# Minibinder variants against 6-carboxy-5,6,7,8-tetrahydropterin synthase

The target was 6-carboxy-5,6,7,8-tetrahydropterin synthase.

Target sequence: MVPSSMTAPTAPRRDDSRGGRLDLTRPDIGFSAAHFSMIEGKSERLHGHNYRVALRAWGRVGEDGTLVDFGALKNALRAECAELDERVLLPGTSDTVTVRVDGDAVEAREATRRYVFPRDDVRILPIANTTCECLAAHLLARTRARLAELPVRLEVTVEELPGQSATMGE

Starting binder sequence: GRELNFSEDEAKEVVKLLKNIVGLMENSDEEQKLNIEIAGVDISYEKKGKDFKITAKGNKSAEEFIEELKKLQ

Computed backbone of the complex, before any changes:
Amino acid sequence: MVPSSMTAPTAPRRDDSRGGRLDLTRPDIGFSAAHFSMIEGKSERLHGHNYRVALRAWGRVGEDGTLVDFGALKNALRAECAELDERVLLPGTSDTVTVRVDGDAVEAREATRRYVFPRDDVRILPIANTTCECLAAHLLARTRARLAELPVRLEVTVEELPGQSATMGE
Amino acid sequence: GRELNFSEDEAKEVVKLLKNIVGLMENSDEEQKLNIEIAGVDISYEKKGKDFKITAKGNKSAEEFIEELKKLQ
Repeated sequence: MVPSSMTAPTAPRRDDSRGGRLDLTRPDIGFSAAHFSMIEGKSERLHGHNYRVALRAWGRVGEDGTLVDFGALKNALRAECAELDERVLLPGTSDTVTVRVDGDAVEAREATRRYVFPRDDVRILPIANTTCECLAAHLLARTRARLAELPVRLEVTVEELPGQSATMGE
Repeated sequence: GRELNFSEDEAKEVVKLLKNIVGLMENSDEEQKLNIEIAGVDISYEKKGKDFKITAKGNKSAEEFIEELKKLQ
């Protein structure tokens, strides 16, 4: 009386024993923007990057064999990248950069430099500095807000140059 | 400048208009802060969960400031 004829799958499905991870690391997800960071009280010169942005999501694989829809992740991340694309990024909570909106212009001023841009060229962010780590934290928060109640833990990586990136996670 | 007095409805209107100027997050439990000057008015905004606080100082009435924000949409 051996139930060897009950040939249930010899290995459990991954969702039966532990969670998994999805990686959205497509090279075509990102944005091009100009910025300057404040480092030890001094500003960089204004310059730009072609940023690449990646998203990772951890969760359980559901009964249908999916952890989360890649399309949902992709659409959320692309939408937030589009908000930053072809913009000058300015920090809206900086202690050292004063940002002023005046009609059709935005002025950014720090101790030794003053910039004035067309307002439509600017994206003011609720961050203290436009470093990769602050941008990653920003995109993480924005992407979470779009994905809201999805039962996943998220991580965003922002790469400003090949091999030079920052990652922020929940 | 002087602190602008917002009614509850006016404060909600200001936050709504600010979202189009700055990348503020909706439906988020994350803390958010903002300190900028718009149209001669210094704005300090802070959100914790569902509650928010807005302080604005300048030489405009609340109504005048809201009209300036509408022009920036």

All structures and binding outcomes here were predicted from modelled interfaces, and none was measured.

## K33P

K33P replaced Lys33, a binder loop residue that only grazed the target's Thr93 and Pro126. The model said the substitution weakened the interface, so it was dropped. Pro33 brushed the target's Gly92 and Thr93, while binder Leu24 lost its backbone hydrogen bond to target Arg142 and binder Ile36 lost its packing on Gly92. Proline may have constrained the backbone awkwardly just ahead of the first strand.

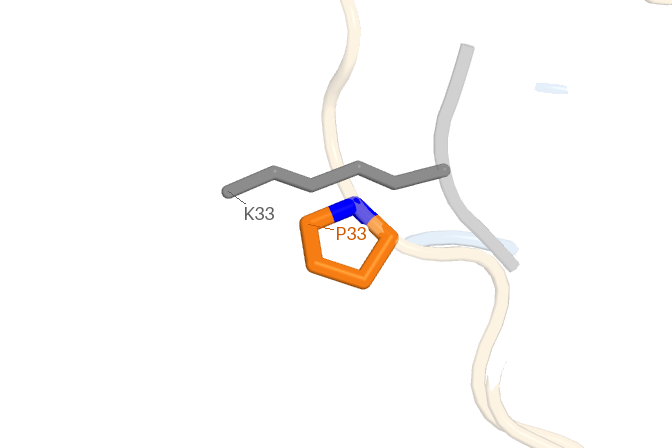
K33P with the old binder laid onto the new pose, the old side chain gray and the new orange; no target residue (blue in close-ups) is near enough to be drawn. Throughout, dashed lines are the polar contacts of just the one model drawn; only those that persist from model to model count as bonds in the text.

## G23V

Binder Gly23, in a loop, made a backbone-to-backbone hydrogen bond with target Ile124. Against the parent sequence, the G23V variant won on predicted affinity and became the new parent. Val23 kept the bond and packed against the target's Leu125, Pro126 and Arg142, probably covering surface that glycine had left bare. Binder Ile21 also gained contact with target Val101, while binder Leu72 lost it.

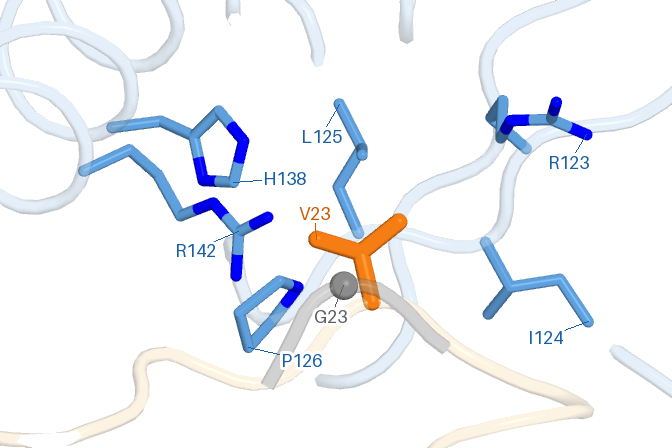
G23V with target Arg123, Ile124, Leu125, Pro126, His138 and Arg142.

## E37R

E37R reversed the charge of Glu37, a binder strand residue that paired its backbone with the target's Val99 and Val101 and rested against Arg100. The computed call was worse, and the parent sequence stayed. Arg37 retained those contacts, while binder Ile36 shifted from target Gly92 to Ile124. A positive charge beside Arg100 was the likely penalty.

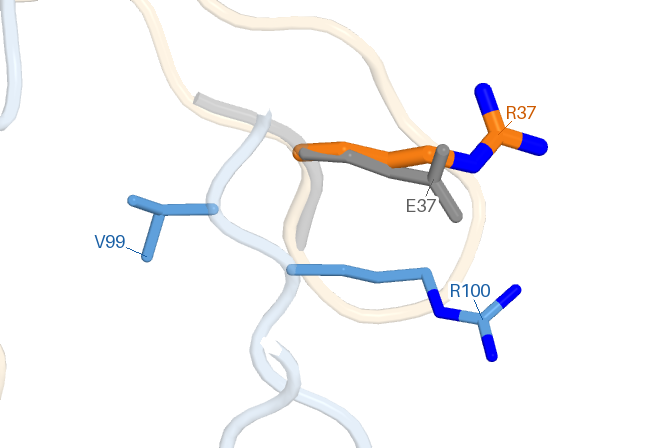
E37R with target Val99 and Arg100.

## M25P

Met25, in a binder loop, lay against the target's helical Ala141 and Arg142. The model said M25P strengthened the interface, and it was carried forward. Pro25 packed on target Pro126 instead. Binder Leu24 lost its backbone bond to Arg142, but binder Glu26 now formed a salt bridge with that arginine and packed against it and target Ala145. Proline may have set the loop in a shape that presented the acid to the helix.

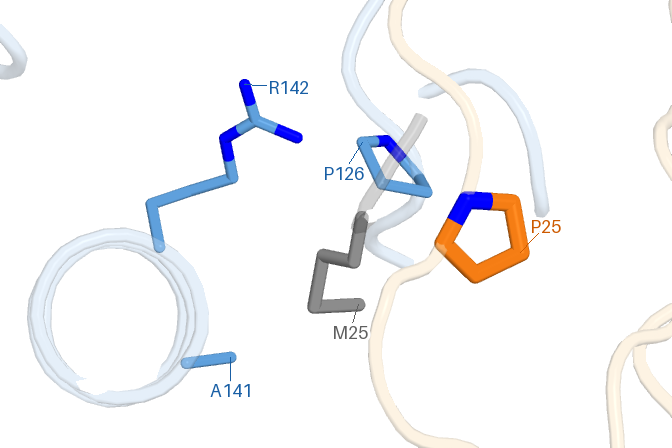
M25P with target Pro126, Ala141 and Arg142.

## Q32M

Binder Gln32, another loop residue, had only a glancing contact with target Pro126. The Q32M variant tied with the parent sequence on predicted affinity and was not kept. Met32 touched Pro126 just as lightly, so its nonpolar side chain apparently found little to bury.

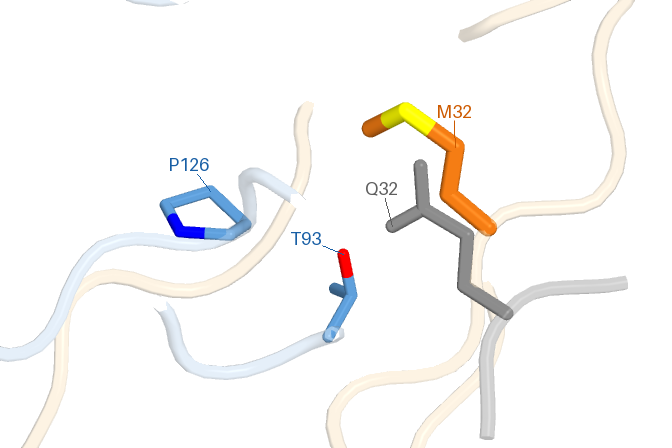
Q32M with target Thr93 and Pro126.

## L72S

Leu72, in the binder's second helix, packed against the target's Gly103 and Arg119, and its backbone hydrogen-bonded to Arg119. For L72S the prediction was weaker binding, and leucine stayed. Ser72 kept the backbone bond and added another hydrogen bond to Arg119, but the packing disappeared. The polar contact seemingly could not make up for the lost bulk.

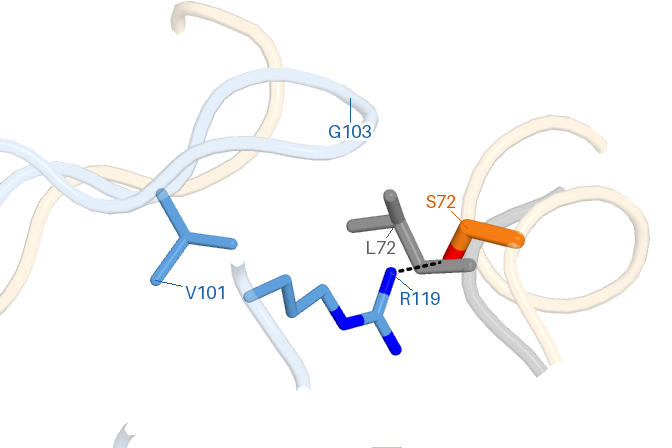
L72S with target Val101, Gly103 and Arg119.

## E26H

E26H replaced the binder glutamate that formed the salt bridge with target Arg142 and packed on Arg142 and Ala145. The model left the interface about as strong as before, and the parent sequence was unchanged. His26 gave up those contacts and leaned on target Ala141. Either the new packing compensated or the salt bridge had contributed little, which cautioned against crediting it alone for the M25P gain.

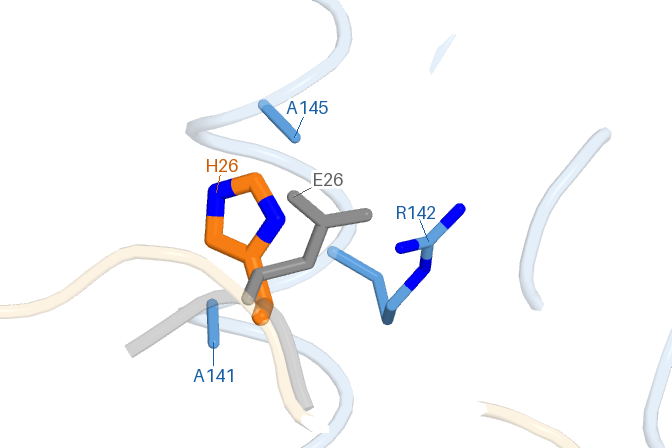
E26H with target Ala141, Arg142 and Ala145.

## I21L

Ile21, in the binder's first helix, packed against target Val101. The I21L variant matched the parent sequence in predicted affinity and was set aside. Leu21 lay against target Arg119 instead, apparently an even exchange of packing partners.

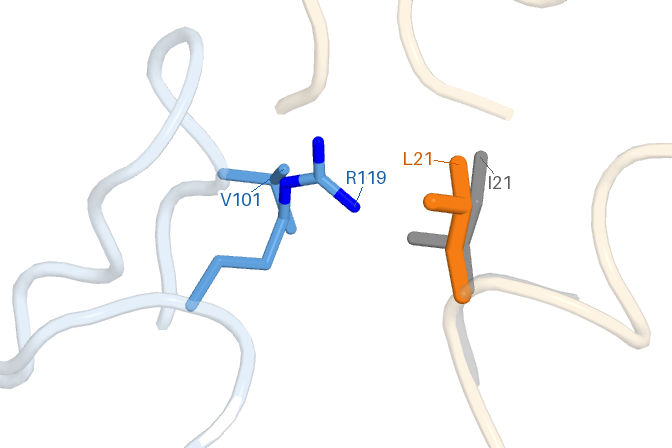
I21L with target Val101 and Arg119.

## I38D

Ile38, on the binder's first strand, also packed against target Val101. The computed call on I38D was far worse, and it was discarded. Asp38 lost that contact and sat close to target Asp102. Both the missing hydrophobic packing and repulsion between the acids probably contributed.

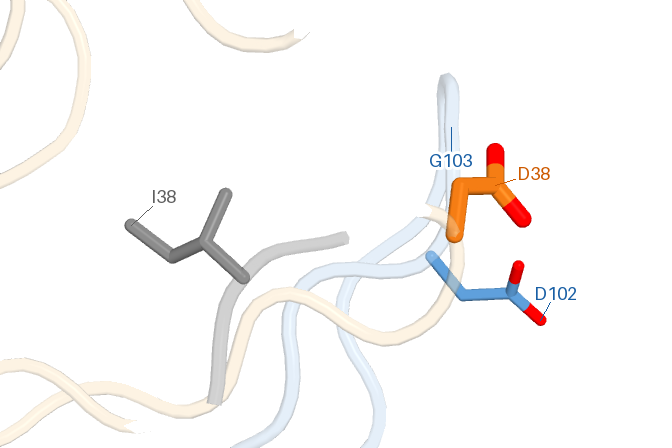
I38D with target Asp102 and Gly103, the old binder laid onto the new pose.

## L24Q

By this point, the binder's loop residue Leu24 only skimmed the target's Pro126 and Arg142. The model said L24Q greatly weakened the interface, so leucine was retained. Gln24 made a backbone hydrogen bond to Arg142, and the contacts did not explain the loss. Leucine may have been supporting the binder's own loop.

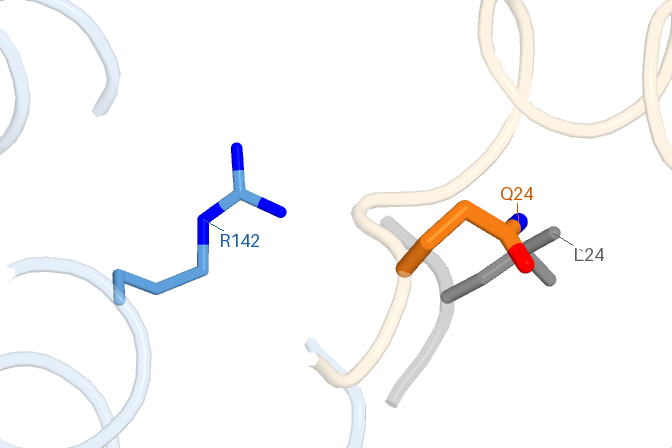
L24Q with target Arg142.

## K33L

K33L revisited binder Lys33, now in marginal contact with the target's Gly92 and Thr93. The variant was level with the parent sequence on predicted affinity and was not adopted. Leu33 made the same faint contacts, and binder Gln32 gained a hydrogen bond to the backbone of target Pro126. This suggested that the cost of K33P had come from proline itself, since the lysine's charge seemed dispensable.

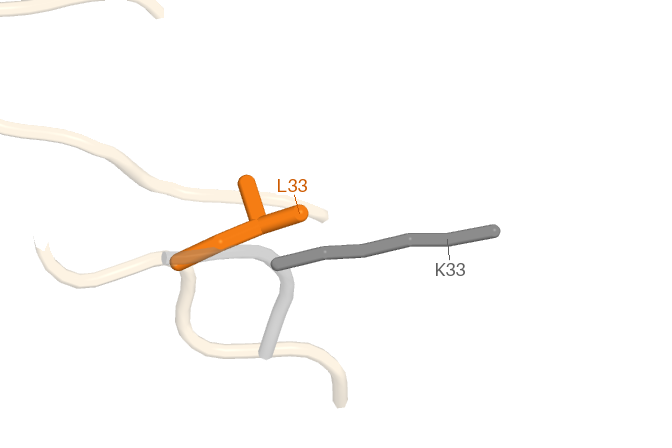
K33L, with no target residue near enough to be drawn.

## A39W

Ala39, in the loop after the binder's first strand, made only slight contact with target Val101 in the parent model. A39W drew a prediction of weaker binding and was dropped. Trp39 made a backbone-to-backbone hydrogen bond with Val101, but its ring found no packing on the target. The contacts gave no clear cause, though the bulk may have suited the loop poorly.

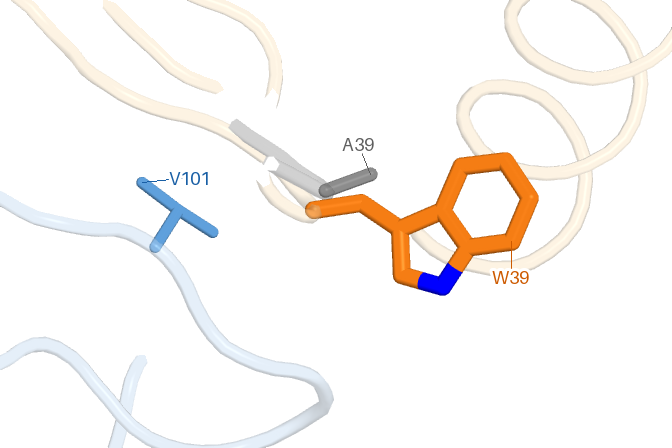
A39W with target Val101.

## I38G

I38G removed the binder side chain of Ile38, which packed on target Val101. The model said this severely weakened the interface, and the parent sequence stood. Gly38 had no stable target contact, and binder Ile21 also lost its hold on Val101. As glycine carries no charge, lost packing plausibly accounted for much of the I38D result too, although glycine may also have loosened the strand.

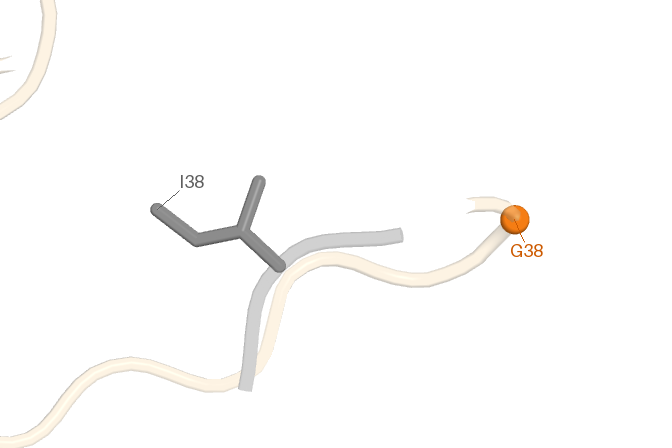
I38G with the old binder laid onto the new pose and no target residue near enough to be drawn.

## N35S + D51E

Binder Asn35, on the first strand, paired its backbone with target Gly92, while binder Asp51, on the third strand, had no lasting target contact. The N35S + D51E variant beat the parent sequence on predicted affinity, and both substitutions were carried forward. Ser35 kept the backbone bond and Glu51 remained off the interface. The contacts did not account for the gain, and neither substitution was tested alone.

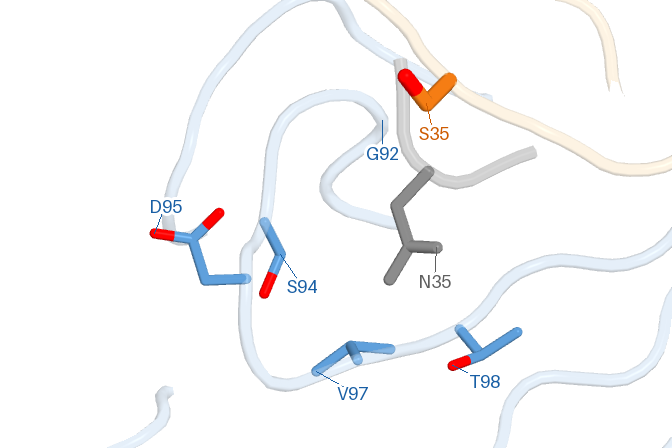
N35S with target Gly92, Ser94, Asp95, Val97 and Thr98.

## L72Y

L72Y put an aromatic ring in place of binder Leu72, which packed on the target's Gly103 and Arg119 and bonded to Arg119 through its backbone. The computed call was no real difference, so leucine stayed. Tyr72 preserved the packing, reached target Val101 and traded the Arg119 bond for one to the Gly103 backbone. Binder Ile36 also gained packing on the target's Val101 and Ile124. Alongside L72S, this suggested that position 72 needed bulk but gained little from exceeding leucine.

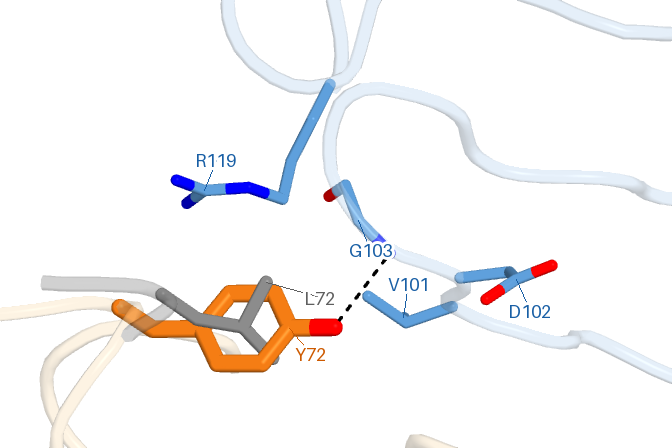
L72Y with target Val101, Asp102, Gly103 and Arg119.

## I38V + L72Y

This variant shortened binder Ile38, which lay against target Val101, and again replaced binder Leu72, which lay against the target's Gly103 and Arg119. The model put the interface at about its previous strength, and neither substitution was kept. Val38 still packed on Val101, and Tyr72 repeated its earlier contacts. Since L72Y alone had also tied, valine appeared sufficient at position 38, at least alongside tyrosine.

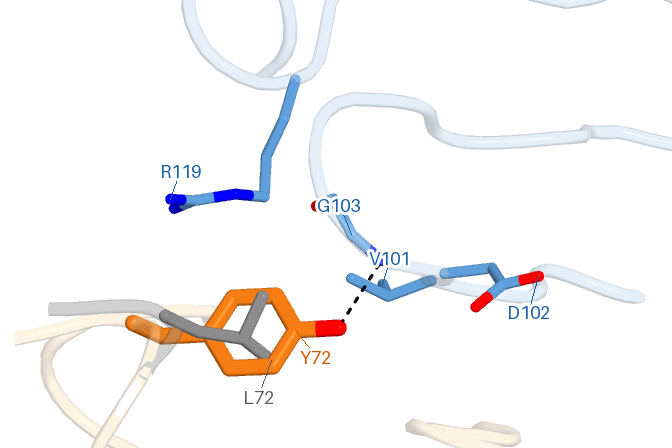
L72Y in the I38V + L72Y variant, with target Val101, Asp102, Gly103 and Arg119.

## What the predictions favored

The best design was G23V + M25P + N35S + D51E. It was predicted to bind far better than the starting binder, with a confidently modelled interface.

Final binder sequence: GRELNFSEDEAKEVVKLLKNIVVLPENSDEEQKLSIEIAGVDISYEKKGKEFKITAKGNKSAEEFIEELKKLQ

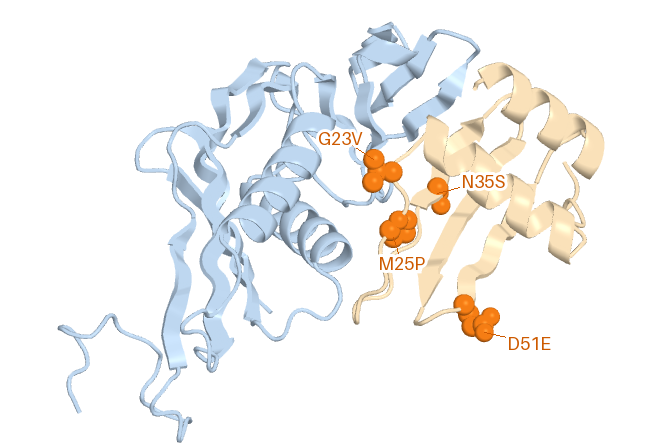
The final complex, with the target pale blue, the binder pale orange and side chains that differ from the start as orange spheres.

The predictions favored a binder that paired its backbone with the target: Ser35 with target Gly92, Glu37 with target Val99 and Val101, Ala39 with target Val101, and Val23 with target Ile124.

Nonpolar packing surrounded these bonds. Target Val101 called for a branched hydrophobic side chain at binder position 38, with isoleucine or leucine nearby at 21. The surface around target Pro126 favored valine at binder position 23 and proline at 25, and the target's Gly103 and Arg119 suited leucine or tyrosine at 72. Binder Leu24 was worth keeping despite its slight contact, whereas positions 26 and 32 tolerated the substitutions tried. Ser35 and Glu51 were supported only as a pair.

The predictions most strongly disfavored aspartate or glycine at binder position 38 and glutamine at 24. They also argued against arginine at 37 beside target Arg100, proline at 33, tryptophan at 39 and serine at 72, where an extra hydrogen bond appeared to be a poor substitute for packing.